Minibinder design against a Mesorhizobium DUF995 protein

A tyrosine projecting from a helix marked the binding site on the target, a DUF995 domain-containing protein from Mesorhizobium. Near it lay two leucines, a glutamate and an exposed strand edge. All structures and binding changes described here were computational predictions, not experimental observations.

Target sequence: MFLLALCGQTALSGTAHAAAAKDGRPAGKVIAPAPTAYELQLLYADRTWIWKNGAAFFAQDNRRLQAWTSGQDTTSVAEGRWLVTKDGKMCMELAWRSKGYTGEQHRTCYSHRIQGLNIEQRKDPDGEWYGFKRSPEDPSDEYKKFEAGDTKGAQFEVTRKLVDAKK

Starting minibinder, 71 residues: MPFFIEDKDGDEFYGLAKNVEQIAEYAAEENEGISDKDAIKFARSMLKRLNFSKSESKVFMKAFKKYLKKR

Folding the sequences together gives this model.
């Protein structure tokens, strides 16, 4: 998005801005902006998104994406790539596998929107919007589940070896 | 250089950056036609939304300003 110069607080509708250019619109519409692709890249690249009993690492190199889950009833890993779009999405393209099973590659996307200093997220196509990263921070922000770096890479490798072991 | 890549389904997405400094380079290049002052203001607003530390912000802004001079 850019409107440009005029996108900020002016709420002015004079230009298609944003930098406009393209992401500017004719006067008279108020559109919640999305983070730029570069803002999303800064949010996701070289970070680990952690969930219960698993995590995903978003590598900067070649947009690699690695994920694992290792719970009592589930041991699986996924590998693939991630991407960001100019309209505020991050998408994961992953194929999950477990012992004896390899799934198809699927794309899962998350949309983002800006409300003031806050970023909200939803799982596409029909997820509810929730706080992703707010300023000031909120304990319920989904971004609190992110760590800088490949902080769970060793666990990925352990899980991958279990899934790929021949027995 | 920043560029769009189409995937097999026709969706466009941004090309790869190798590190934070290259992200800053690509972001600076996207601000063509905008004064350096306005581009810097936009970048600082973005970094504030991201809650970058002072040290992270310095790294990004140093690279961003460097590449604004080169355009």
């Amino acid at each position: 998005m850019f409107l440009l110069a005029l996108c900020g607080q002016t709420a002015l509708s004079g230009t298609a801005h944003a930098a406009a250019a393209k992401d500017g619109r004719p006067a008279g519409k108020v559109i919640a902006p999305a983070p730029t692709a570069y803002e999303l890249q800064l949010l996701y690249a070289d970070r680990t998104w952690i969930w219960k009993n698993g995590a995903a690492f978003f590598a900067q190199d070649n947009r690699r994406l690695q994920a694992w889950t290792s719970g009592q009833d589930t041991t699986s890993v996924a590998e693939g790539r991630w991407l960001v779009t100019k309209d505020g999405k991050m998408c994961m393209e992953l194929a999950w596998r477990s012992k004896g099973y390899t799934g198809e590659q699927h794309r899962t996307c998350y949309s983002h929107r800006i409300q003031g200093l806050n970023i909200e997220q939803r799982k596409d196509p029909d997820g509810e919007w929730y706080g992703f990263k707010r300023s000031p921070e909120d304990p319920s922000d989904e971004y609190k589940k992110f760590e800088a770096g490949d902080t769970k890479g060793a666990q990925f490798e352990v899980t991958r070896k279990l899934v790929d072991a021949k027995k | 250089m920043p560029f769009f890549i189409e995937d097999k389904d026709g969706d466009e997405f941004y090309g790869l950056a190798k590190n934070v400094e290259q992200i800053a380079e690509y972001a600076a290049e996207e601000n063509e036609g905008i004064s350096d002052k306005d581009a810097i203001k936009f970048a600082r607003s973005m970094l504030k939304r991201l809650n970058f530390s002072k040290s992270e912000s310095k790294v990004f802004m140093k690279a961003f300003k460097k590449y604004l001079k080169k355009r």

In the starting model, the binder's first helix covered target Tyr38, its second helix lay across target Glu39, Leu42 and Leu43, and its second strand paired with the target's backbone at Val84. Each step mutated the best design so far, called the parent sequence, and was judged against it.

Step 1 concerned F13I, and predicted binding improved greatly. On the binder's second strand, Phe13 had rested against target Arg63 and Leu83, whereas Ile13 kept only the Leu83 contact. Isoleucine branches close to the backbone and favors strands, so it may have supported the strand pairing while fitting the leucine more neatly than a ring. The mutation was carried forward.

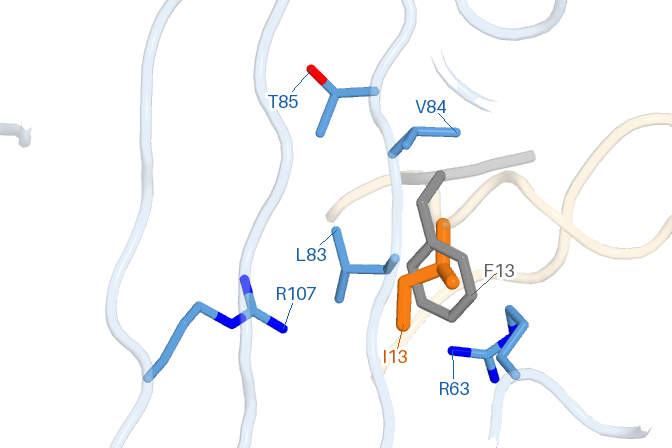
F13I beside target Arg63 and Leu83, with the old side chain gray, the new one orange and target residues blue. Dashes in these pictures mark polar contacts in a single prediction; the description keeps to bonds found in a majority of the models.

In step 2, the I13Y, G15N and L16G variant was expected to bind less avidly than the parent sequence. Binder Tyr13 reached target Arg63 as well as Leu83. In the following loop, the backbone hydrogen bond from position 15 moved from target Gln41 to Arg63, Gly16 gave up the leucine's contact with Arg63, and binder Ala17 lost its backbone bond to Gln41. The loop seemed less well seated, though the blame could not be divided among the mutations. None was kept.

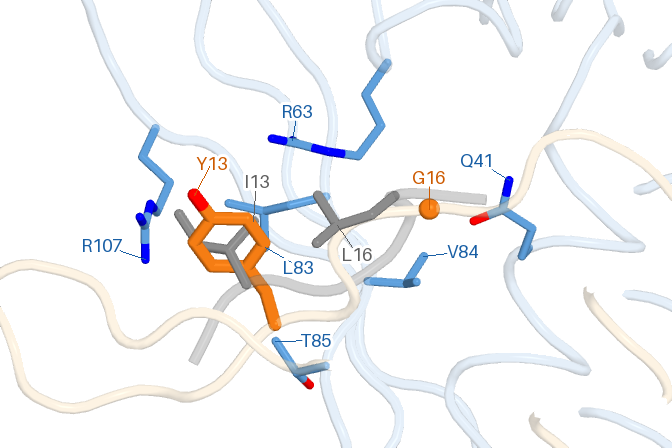
I13Y and L16G near target Gln41, Arg63 and Leu83.

Step 3 tested R49H, and computed affinity fell sharply. From the binder's second helix, Arg49 had formed a salt bridge with target Glu39, lain against Ile114, Leu117 and Ile119, and made a backbone hydrogen bond to Lys133. The variant could not be placed reliably and was dropped. Histidine, shorter and mostly uncharged, probably could not both span that hydrophobic patch and pair with the glutamate.

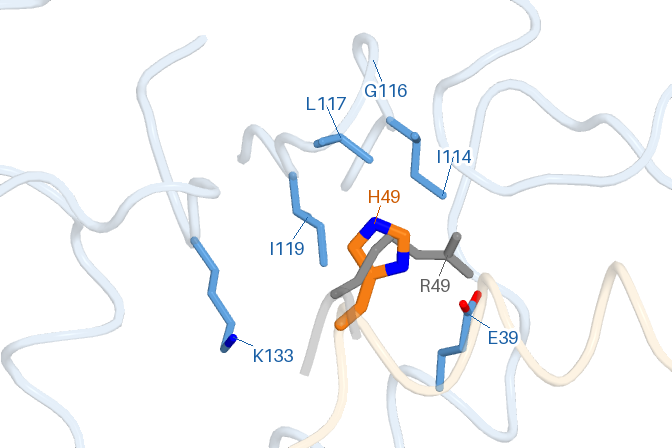
R49H among target Glu39, Ile114, Leu117 and Ile119.

At step 4, I13Y alone weakened predicted affinity and was set aside. Binder Tyr13 kept the isoleucine's contact with target Leu83 and added Arg63, and the binder shifted on the target. Both aromatic residues tried here touched Arg63 and both fared worse than isoleucine, suggesting that a compact fit mattered more than the extra contact.

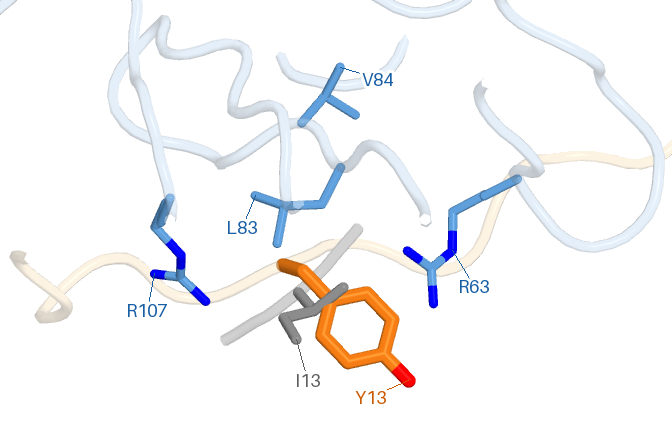
I13Y beside target Arg63, Leu83 and Val84.

Introducing E12A in step 5 greatly decreased modelled affinity. Glu12, on the binder's second strand, had only grazed target Val84, Thr85 and Lys86, and alanine no longer reached the lysine. Elsewhere, binder Asp7 lost its salt bridge to target Arg107, and binder Tyr14 its packing against target Val84. The light local contacts hardly explained so large a loss, which may have reflected these indirect changes or a weaker attraction to Lys86. The glutamate stayed.

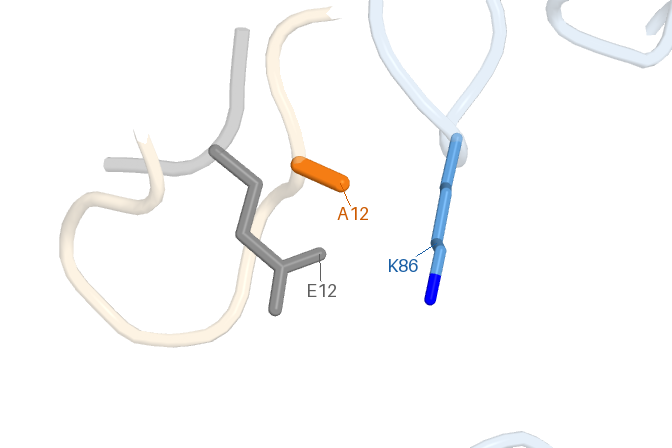
E12A next to target Lys86.

Step 6 combined I23K, A27L and F60L, and predicted binding worsened greatly. On the binder's first helix, Ile23 had sat against target Gln41 and Leu42, and Ala27 against target Tyr38, while Phe60 on the third helix had brushed Leu42. No dependable complex emerged, and the set was discarded. A charge beside the target leucine or crowding at the tyrosine could have been responsible, but neither was tested alone.

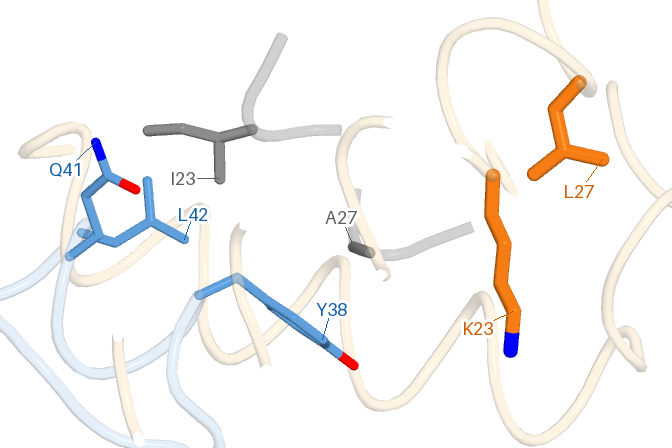
I23K and A27L overlaid on the parent's pose, with target Tyr38, Gln41 and Leu42.

The E12Q, I23N and A27F variant of step 7 was predicted to bind far less avidly. The binder moved: Gln12 had no stable partner, Asn23 met target Tyr38 instead of Gln41 and Leu42, and position 27 went from target Tyr38 to Thr36. Binder Phe60 also reached Tyr38, but binder Asp7, Ile13 and Tyr14 lost their respective contacts with target Arg107, Leu83 and Ala37. Reshaping the helix face may have pulled the strands out of place. The parent sequence stood.

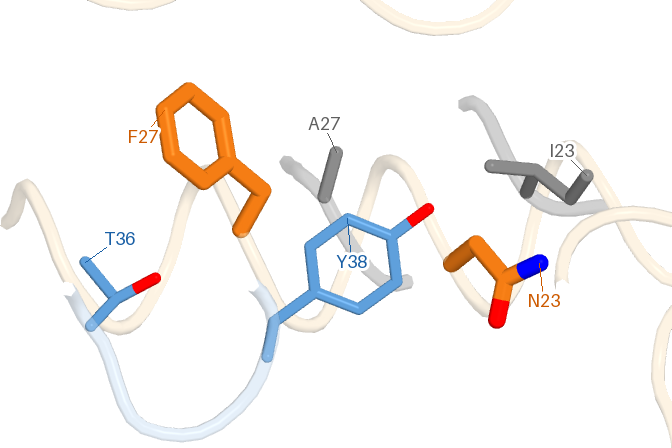
I23N and A27F near target Thr36 and Tyr38, with the parent overlaid on the variant's pose.

Step 8 tested I13Y, A17P and N51G, and computed affinity dropped steeply, with no trustworthy placement of the binder. In the parent's loops, Ala17 had made backbone hydrogen bonds to target Gln41 and Gln60, and Asn51 had bonded to target Lys133. Proline lacks a backbone amide hydrogen and glycine lacks a side chain, so either could have added to the cost already seen for tyrosine beside target Leu83. All three were dropped.

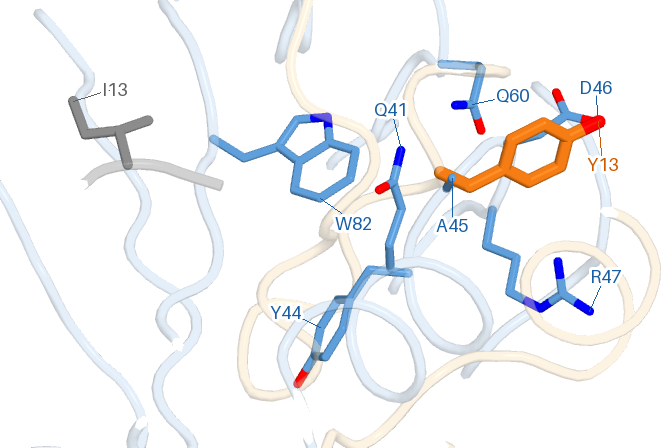
I13Y overlaid on the parent's pose, with target Gln41, Gln60 and Trp82.

At step 9, G15P severely weakened predicted affinity and was not kept. This binder loop position retained its backbone hydrogen bond to target Gln41, but neighboring Tyr14 stopped packing against target Val84. The rigid proline ring may have distorted the end of the binder's strand.

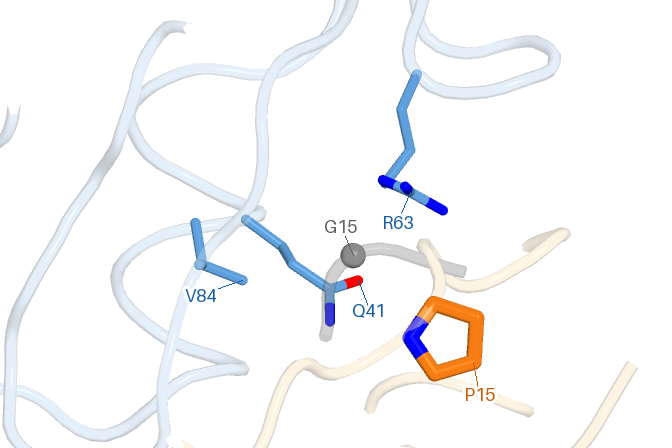
G15P near target Gln41, Arg63 and Val84.

Introducing D9Y, G15R and E30A in step 10 increased modelled affinity. In the loop between the binder's strands, Asp9 had lacked a lasting partner, whereas Tyr9 lay against target Arg107, as aromatic rings often do with arginine. Binder Arg15 lost the glycine's bond to target Gln41 and found no regular replacement. On the first helix, Ala30 only skimmed target Tyr38, where the glutamate had pressed against it. The new tyrosine contact was a plausible source of the gain, but no variant isolated it. All three mutations joined F13I in the parent sequence.

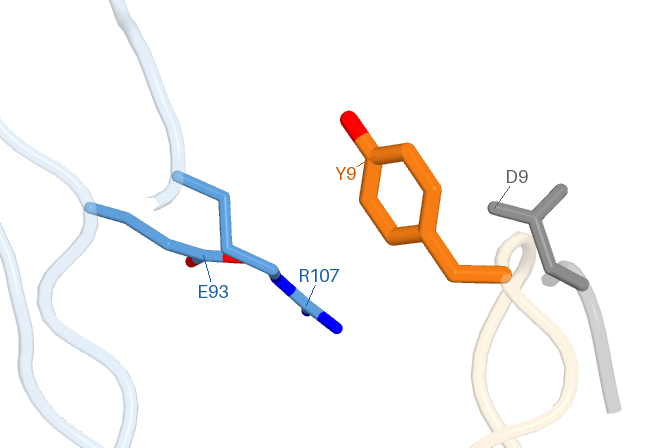
D9Y near target Glu93 and Arg107, with the earlier binder overlaid on the variant's pose.

Step 11 concerned L50V, and predicted binding became much worse. Leu50, on the binder's second helix, had touched target Glu39, Leu42 and Leu43, but valine fell short of Leu43. Binder Asn51 gained contacts with target Arg47 and Tyr143, while binder Glu12 lost the salt bridge to target Lys86 that it made in this parent. Valine, shorter and less suited to helices, probably left the patch underfilled. Leucine was retained.

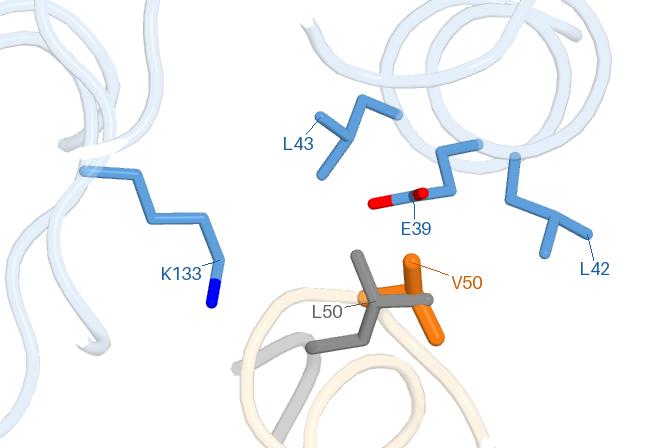
L50V against target Glu39, Leu42 and Leu43.

The Y14L variant of step 12 was expected to bind far less avidly. Binder Tyr14 had contacted target Ala37, Tyr38, Gln41 and Val84, hydrogen bonded to Gln41, and paired backbone to backbone with Val84. It thus linked the target's helix and strand, a span that leucine, with neither ring nor hydroxyl, presumably could not cover. The variant had no well-defined binding position and was discarded.

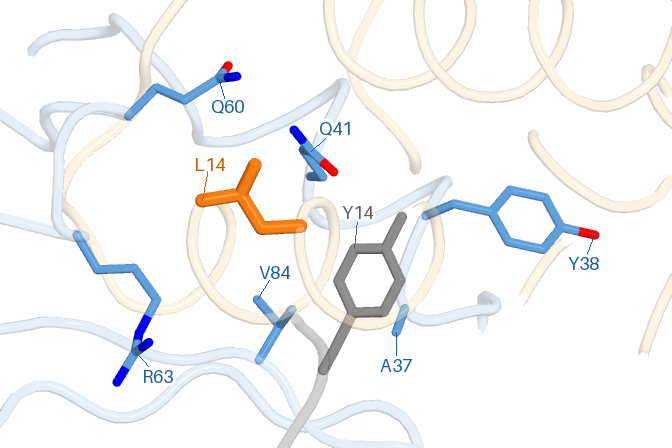
Y14L overlaid on the parent's pose, with target Ala37, Tyr38, Gln41 and Val84.

Step 13 tested F52L, and computed affinity went down sharply. This residue, in the loop after the binder's second helix, touched target Leu42 both before and after, so the contacts did not explain the result. The larger ring may have filled the space better or supported the binder's own fold. Phenylalanine stayed.

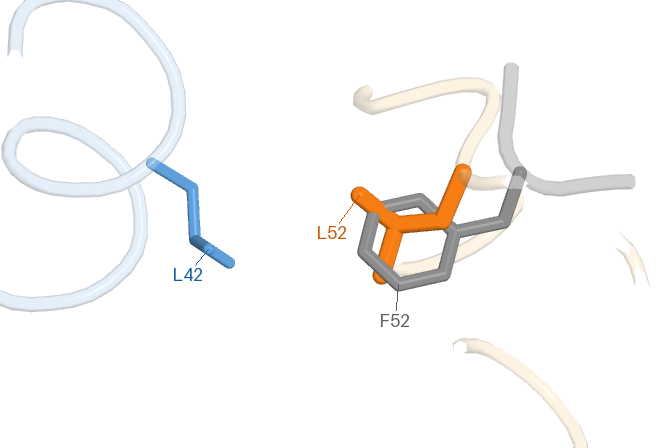
F52L beside target Leu42.

At step 14, I23T greatly weakened predicted affinity and was rejected. Binder Ile23 had nestled against target Tyr38 and Leu42, and the variant could not be positioned with confidence. Threonine is similarly branched but smaller and polar. Together with the lysine and asparagine combinations, this suggested that the position needed a substantial hydrophobic side chain.

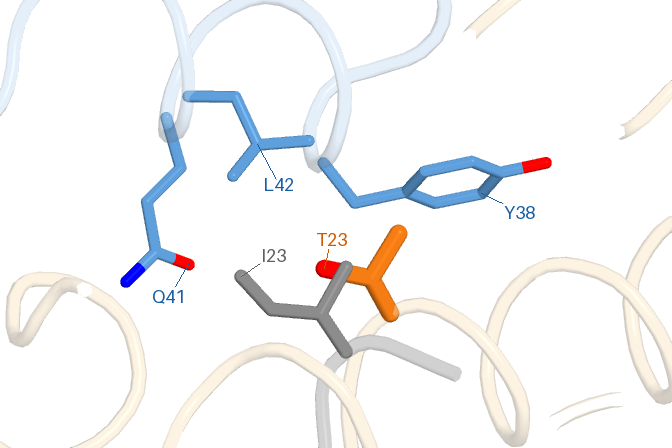
I23T overlaid on the parent's pose, with target Tyr38, Gln41 and Leu42.

Introducing A30D in step 15 decreased modelled affinity by a wide margin. Binder Asp30 met target Tyr38 more fully than alanine had, and binder Tyr26 joined it there. However, the binder shifted, separating its Phe4 from target Ala37 and Lys86 and its Asp11 from target Thr85. A short acidic side chain beside the ring may have tilted the binder at the expense of its strands. Alanine was retained.

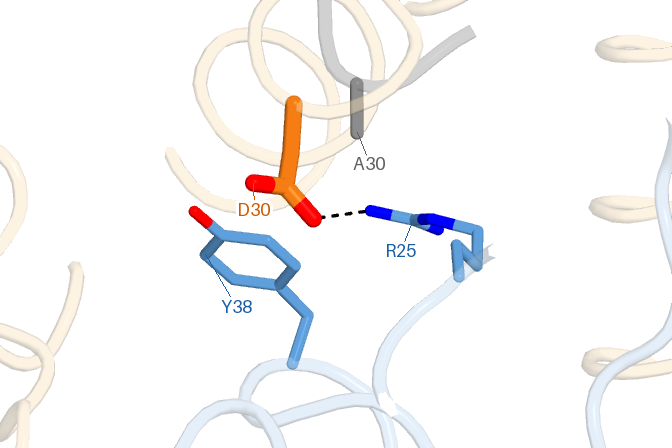
A30D with target Arg25 and Tyr38.

Step 16 applied R49H to the newer parent sequence, and predicted binding worsened greatly. Binder Arg49 had still bridged to target Glu39 and covered Ile114, Leu117 and Ile119, and histidine again yielded no reliable complex. The mutations from step 10 had apparently not eased the need for arginine, which stayed.

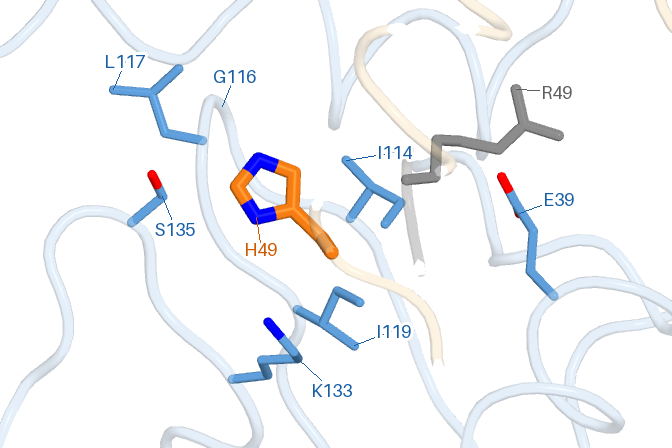
R49H near target Glu39, Ile114, Leu117 and Lys133.

The Y14L, Y26L and L50V variant of step 17 was predicted to bind far less avidly, and its placement was uncertain. It replaced both the binder tyrosine spanning target Tyr38 and Val84 and the leucine reaching target Leu43, each a costly change alone. Little could be inferred about binder Tyr26, on the first helix, which had only lightly touched Tyr38. The variant was dropped.

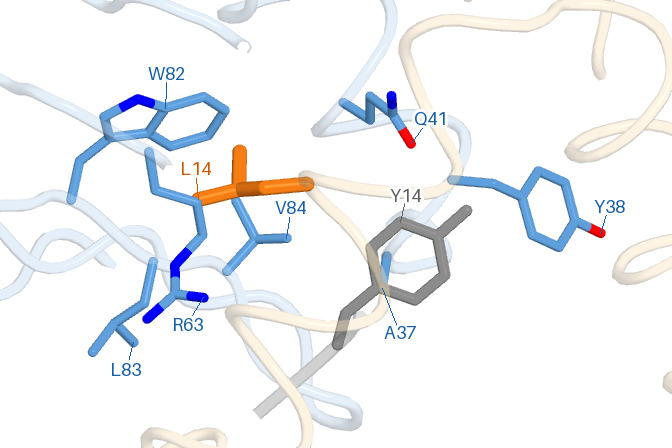
Y14L overlaid on the parent's pose, among target Tyr38, Gln41, Trp82 and Val84.

The best design overall came from step 10. It carried D9Y, F13I, G15R and E30A, had a confidently modelled interface, and was predicted to bind far better than the starting minibinder.

Final sequence: MPFFIEDKYGDEIYRLAKNVEQIAEYAAEANEGISDKDAIKFARSMLKRLNFSKSESKVFMKAFKKYLKKR

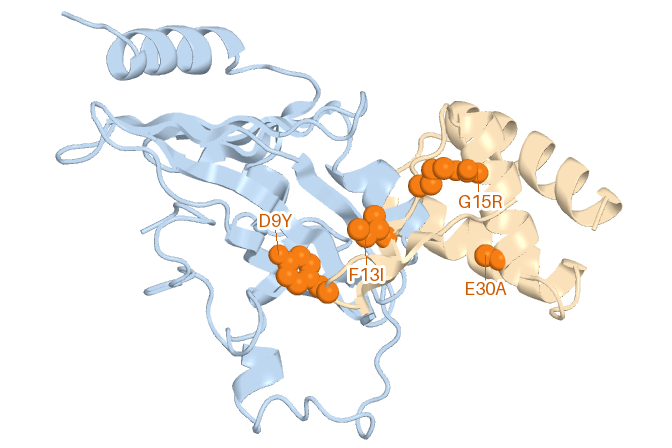
The final complex, with the target pale blue, the binder pale orange and side chains that differ from the start as orange spheres.

Around the target's Tyr38, Leu42 and Leu43, the predictions favored a well-filled hydrophobic surface: isoleucine at binder position 23, leucine at 50 and phenylalanine at 52. They also favored two residues that each joined separate parts of the site. Binder Tyr14 tied the target's helix to the strand edge at Val84, and binder Arg49 paired with target Glu39 while covering the patch around Leu117. Along the binder's second strand, the preference was for compact, branched isoleucine at 13 against target Leu83, and glutamate at 12 near target Lys86. Binder Tyr9, Arg15 and Ala30 improved on the original residues as a group, with their separate shares unknown.

The predictions argued against aromatic rings at binder position 13, proline at 15, polar residues at 23, aspartate at 30, and the smaller replacements tried at 12, 14, 49, 50 and 52. Bulk at 27 was also suspect, though tested only in combinations. Overall, they favored a binder that held the target's helix and strand edge together, since added contact with Tyr38 did not make up for a loosened strand.